# Minibinder substitutions against a flowering-plant peptidyl-tRNA hydrolase

The binder covers a mostly helical surface of peptidyl-tRNA hydrolase from Mesangiospermae, where small and hydrophobic side chains lie among charged ones. It has 63 residues and three helices. All structures and outcomes here are computed, and none has been tested experimentally.

Target: MNSFRYPSSNSKKVFVVRQDLKMGAGKIASQCAHAATGMYSELMQSNRYVLRQWELCGQAKIVVTCKNQQEMNKLKDAAESIGLPTFTVADAGRTQVSAGSKTVLAIGPGNKSAVDSVTGKQRLL

Starting binder: SEEALRERFGNDPDALREQLERIRNFREAYENGELDGLSEEQLQAILEIMDQNEDILRRIQAQ

In silico complex, binder last:
Amino acid sequence: MNSFRYPSSNSKKVFVVRQDLKMGAGKIASQCAHAATGMYSELMQSNRYVLRQWELCGQAKIVVTCKNQQEMNKLKDAAESIGLPTFTVADAGRTQVSAGSKTVLAIGPGNKSAVDSVTGKQRLL
Amino acid sequence: SEEALRERFGNDPDALREQLERIRNFREAYENGELDGLSEEQLQAILEIMDQNEDILRRIQAQ
């Protein structure tokens, strides 16, 4: 544990992308951007402490995949069960995916080991 | 950490109750074998964090 950096550099954010939707790179990028802005907006309204962690200690964002919606739902439930913030992007259905499809799940910000306990086995995109 | 949990839940009893319910529901899903997509190693790590958080949340609730 190395903590000579202050505030802590232990925060992590992860975006989980559904592999089964077969989104192209540009769509993935836009959906992850929606996830980031949606999470920020959610935290501004609901959780000032976590928003300050986002602002002060923002760490590496990592993009991983999951196989399908069922796996995404399990990851979301696991993250929420240990108190990590989550945000799910629902696509408007304009390109590549049907309307209402859950395309990206944002998890965090949160302690790196807590985030890794949920998403550490997921493949990097 | 306890400080983070107190800040997030200490003045919001509805959110605290909802969080305890999420913990209970996840534990039940684990016991019922409904979490196939997560490895046992992941599940044990998550459960340990949940147990630590639950202890703290119940102390906050009792205040």
């Amino acid at each position: 544990m190395n903590s000579f950096r202050y505030p802590s550099s232990n925060s992590k954010k992860v975006f989980v992308v559904r592999q089964d939707l077969k989104m192209g790179a540009g769509k993935i990028a836009s959906q992850c951007a929606h996830a980031a802005t949606g999470m920020y907006s959610e935290l501004m309204q609901s959780n000032r402490y976590v928003l300050r962690q986002w602002e002060l200690c923002g760490q590496a964002k990592i993009v991983v995949t999951c196989k399908n919606q069922q796996e995404m739902n399990k990851l979301k439930d696991a993250a929420e069960s240990i108190g990590l913030p989550t945000f799910t992007v629902a696509d408007a259905g304009r390109t590549q995916v049907s309307a209402g499809s859950k395309t990206v799940l944002a998890i965090g910000p949160g302690n790196k080991s807590a985030v890794d306990s949920v998403t550490g086995k997921q493949r990097l995109l | 950490s306890e400080e983070a949990l107190r800040e997030r839940f200490g003045n919001d009893p509805d959110a605290l109750r909802e969080q305890l319910e999420r913990i209970r529901n996840f534990r039940e899903a684990y016991e019922n074998g409904e979490l196939d997509g997560l490895s046992e190693e992941q599940l044990q790590a998550i459960l340990e964090i949940m147990d630590q958080n639950e202890d703290i949340l119940r102390r906050i609730q009792a205040q």

Each design modifies the running best, initially the starting binder, and is compared with it. Substitutions always refer to the binder.

## I49W

I49, in helix 3, rests against target I82 and A114. Grafting I49W onto the running best loosens its predicted grip. No reliable binding pose emerges, perhaps because the indole is too bulky for this site.

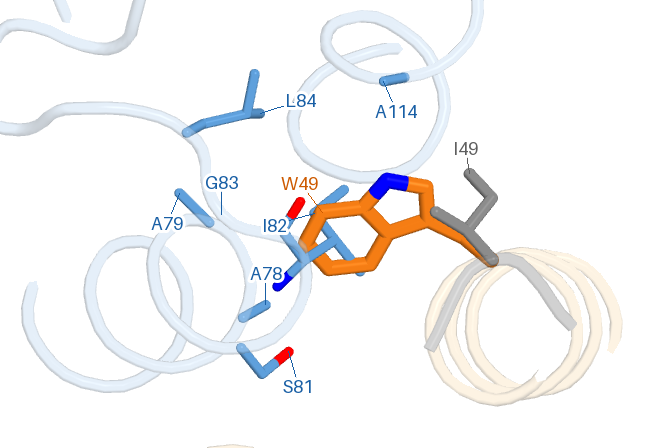
I49W overlaid on the earlier pose near target I82 and A114, with the old side chain gray, the new one orange and target residues blue. Only one of the repeated predictions is pictured each time, with dashes for its possible hydrogen bonds; only those that persist from model to model count as bonds in the text.

## S1D/E48S

Neither S1, at the N-terminus, nor E48, in helix 3, keeps contact with the target. If S1D/E48S is introduced, predicted binding improves, and both substitutions carry forward. The new residues also stay off the target, so contacts do not explain the gain, and neither can be credited alone.

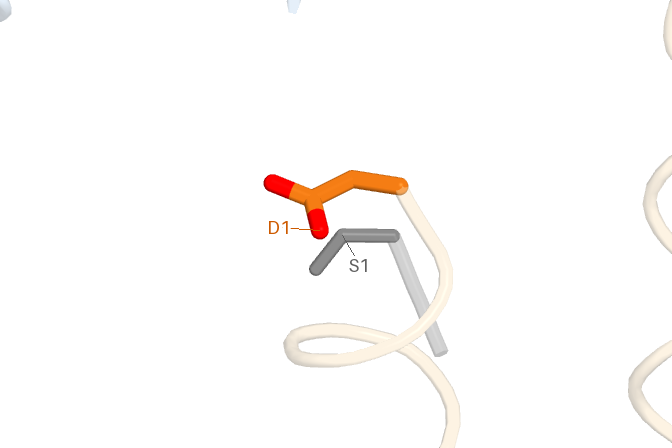
S1D, with no target residue near enough to draw.

## A4E

A4, in helix 1, grazes target Y49. Against the running best, the A4E variant loses on predicted affinity. Its placement is uncertain; a longer, charged side chain may fit poorly beside the ring.

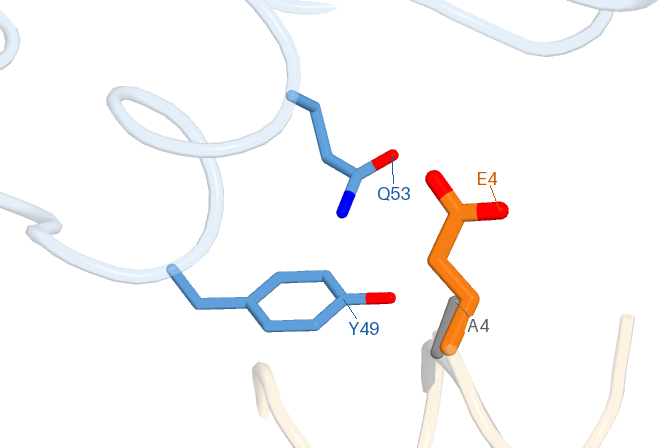
A4E with target Y49 and Q53.

## L35F

L35, in the loop between helices 2 and 3, brushes target K74. Grafting on L35F greatly weakens the modelled grip. The model finds no dependable pose, possibly because the loop needs leucine's particular shape.

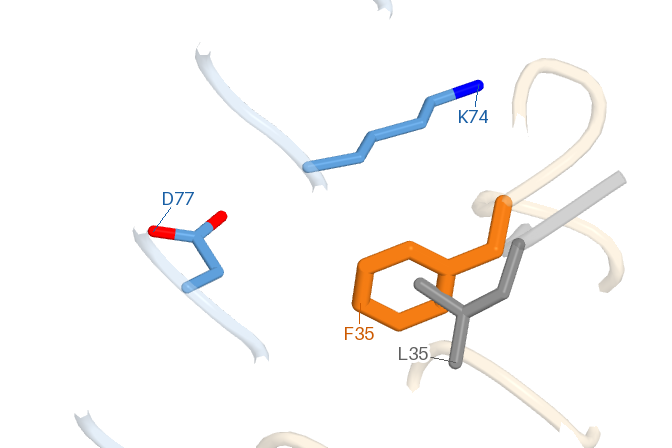
L35F with target K74 and D77.

## E7D/L35V

E7, in helix 1, lies against target Y49, while L35 lightly touches target K74. With E7D/L35V, binding is expected to be much poorer. No convincing pose remains. Both side chains get shorter and could lose reach, but their effects cannot be separated.

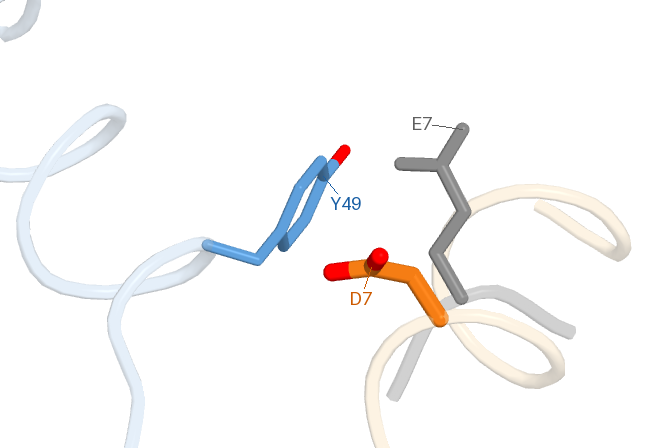
E7D with target Y49.

## D36Y/S39E

In the same loop as L35, D36 forms a salt bridge with target K74, and S39 skims target K121. The D36Y/S39E variant loses heavily on predicted affinity and cannot be placed reliably. Tyrosine removes the charge that pairs with K74, a plausible cause, though this design does not isolate it.

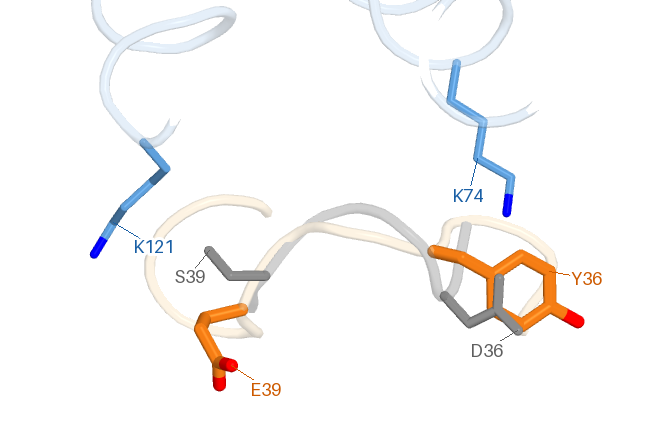
D36Y/S39E overlaid on the earlier pose, with target K74 and K121.

## M50A

M50, in helix 3, leans on target S81. Grafting on M50A tightens the predicted grip, and this becomes the running best. Alanine only grazes target S81 and I82, but binder I46 gains contact with target A78. Removing bulk may let the helix settle more snugly.

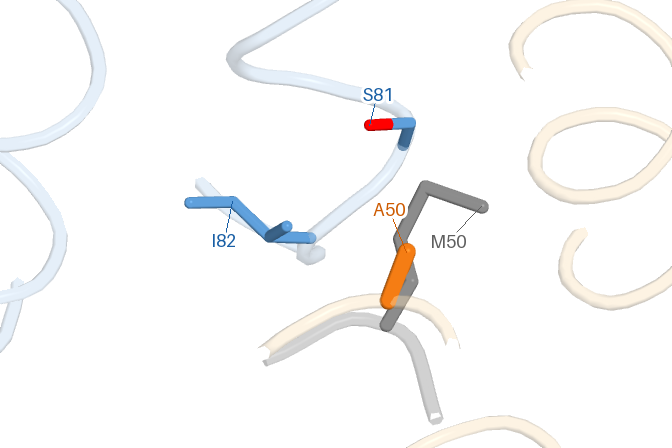
M50A with target S81 and I82.

## L35T

L35 sits at the edge of contact with target K74. If L35T is introduced, predicted binding falls steeply. Threonine still brushes K74, but binder I46 loses target A78. Every variant replacing L35 fares badly, suggesting that leucine's size and shape help position the loop and helix 3.

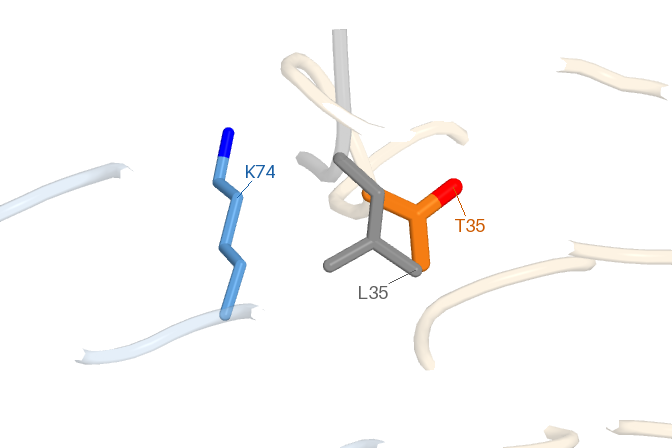
L35T with target K74.

## N53D

N53, in helix 3, hydrogen-bonds to the backbone of target I82 in the starting binder, but makes only slight contact in the running best. The N53D variant loses by a wide margin on computed affinity and has no trustworthy pose. Aspartate lacks the amide hydrogen-bond donor, and its charge may be unwelcome near backbone carbonyls.

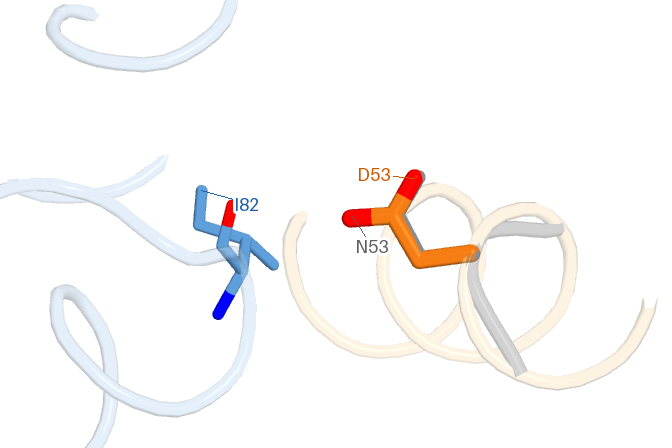
N53D overlaid on the earlier pose, with target I82.

## Q42E

Q42, in helix 3, hydrogen-bonds to the backbone of target V118 and lies against target K121. Grafting on Q42E sharply loosens the predicted grip, leaving the pose unresolved. Glutamate has nearly the same shape but no side-chain donor, and the nearby lysine apparently does not compensate.

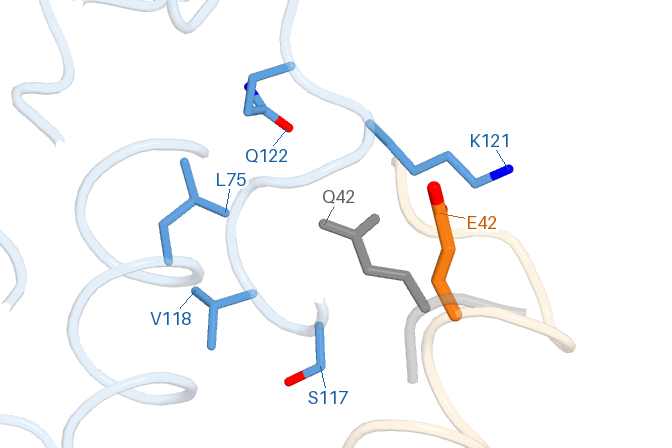
Q42E overlaid on the earlier pose, with target S117, V118 and K121.

## F26L

F26, in helix 2, spreads across target D77, A78 and S81. If F26L is introduced, the modelled binding is severely impaired. No credible pose is found. Leucine is hydrophobic too, but probably cannot cover this patch as a flat ring does.

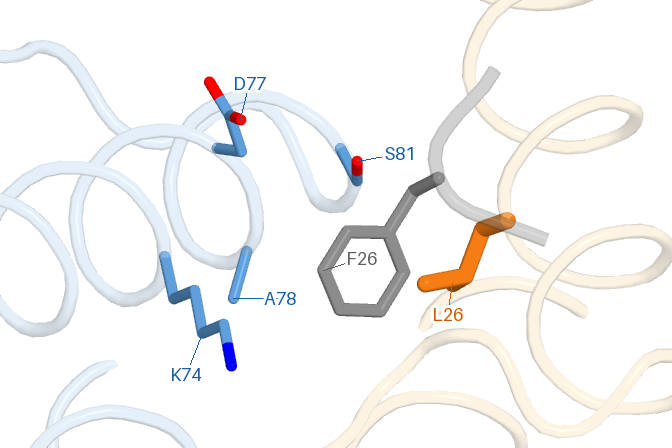
F26L with target D77, A78 and S81.

## F26A

The running best still has the F26 ring over target D77, A78 and S81. Against it, the F26A variant loses badly on predicted affinity. The binder again has no reliable placement, and a methyl group would likely leave the patch uncovered.

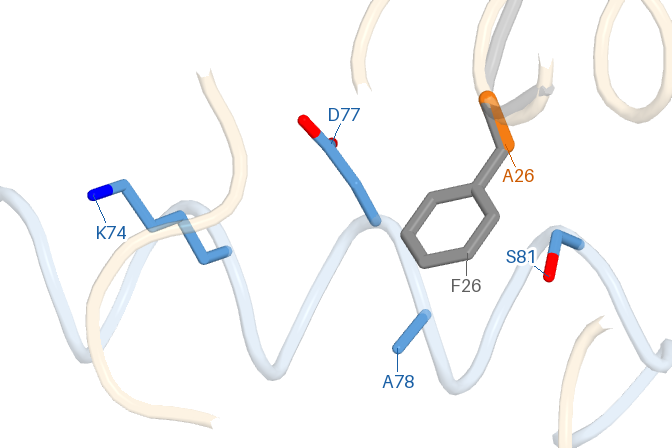
F26A overlaid on the earlier pose, with target D77, A78 and S81.

## G37H

G37, in the loop before helix 3, just reaches target E71 and K74. Grafting on G37H costs much of the predicted grip, and no clear pose results. Histidine may crowd the target or disfavor a turn that glycine's flexibility allows.

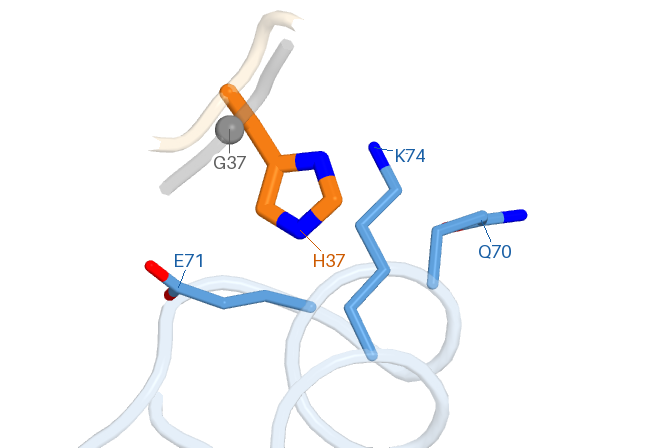
G37H overlaid on the earlier pose, with target E71 and K74.

## S39E

Loop residue S39 has only glancing contact with target K121. If S39E is introduced alone, predicted binding improves, and the substitution is kept. Glutamate lies along K121 and forms a salt bridge with it, so both length and charge probably help. This points to D36Y as the liability in the earlier pair, although that design also lacked M50A.

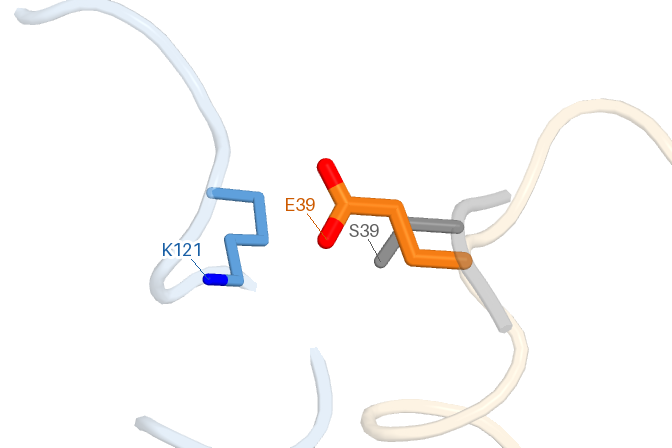
S39E with target K121.

## F26L

With E39 now in the running best, F26 still covers target D77, A78 and S81. Here the F26L variant again trails far behind on predicted affinity. A pose is retained, but of those residues leucine packs only against S81, and binder I46 loses target A78. This supports the idea that smaller side chains cover too little of the patch.

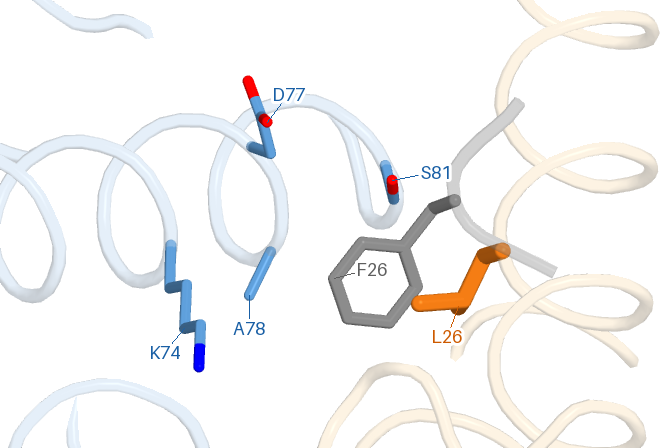
F26L with target K74, D77, A78 and S81.

## I23F

I23, in helix 2, lightly touches target S81. Grafting on I23F greatly loosens the modelled grip and leaves the binder's position in doubt. The ring may crowd S81 or disturb packing between the binder's helices.

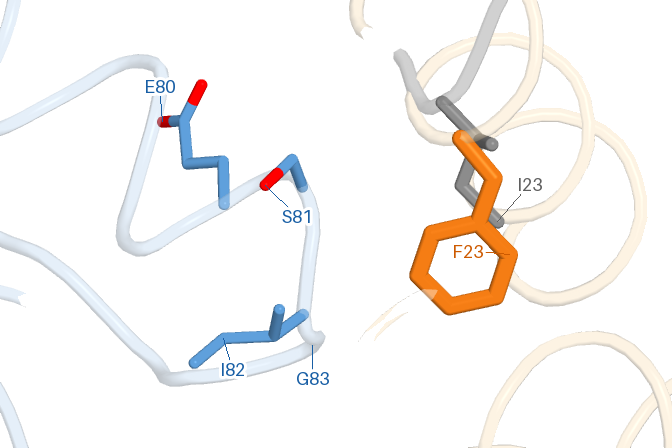
I23F with target E80, S81 and I82.

## E7L

E7 rests on target Y49. If E7L is introduced, predicted binding is about the same, and the running best keeps glutamate. Leucine also rests on Y49, suggesting that this contact depends more on side-chain carbons than on charge.

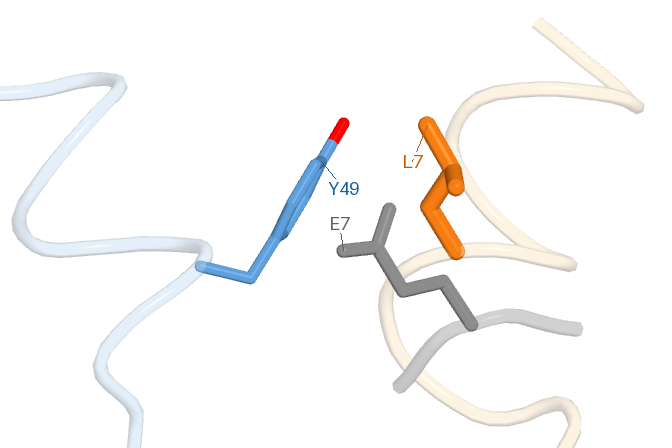
E7L with target Y49.

## Overall best design

The best design carries S1D/E48S/M50A/S39E. It has a confidently modelled interface and is predicted to bind far better than the starting binder.

Final binder: DEEALRERFGNDPDALREQLERIRNFREAYENGELDGLEEEQLQAILSIADQNEDILRRIQAQ

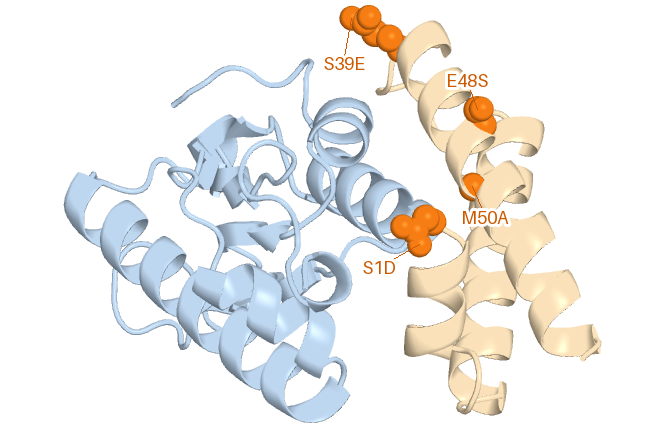
The final complex, with the target pale blue, the binder pale orange and side chains that differ from the start as orange spheres.

## What this target wants from a binder

The predictions favor a closely fitted, largely hydrophobic center. Binder F26 supplies an aromatic ring over target D77, A78 and S81. I46 sits against target A78, S117 and V118, and I49 against target I82 and A114. Alanine is preferred to methionine at binder position 50.

Around this center, the predictions favor neutral amides at binder Q42 and N53, which hydrogen-bond to the backbones of target V118 and I82. Binder R8 and Q19 bond to the backbones of target G83 and E80, and R22 rests on E80, though these positions are not varied. Acidic side chains suit binder positions 36 and 39, opposite target K74 and K121. Binder L35 and L38 also lie against K74 in the final model, while position 7 accepts glutamate or leucine against target Y49.

The predictions argue against shrinking F26, replacing L35, making Q42, N53 or A4 acidic, and putting bulky rings at binder positions 23, 37 and 49, and probably 36.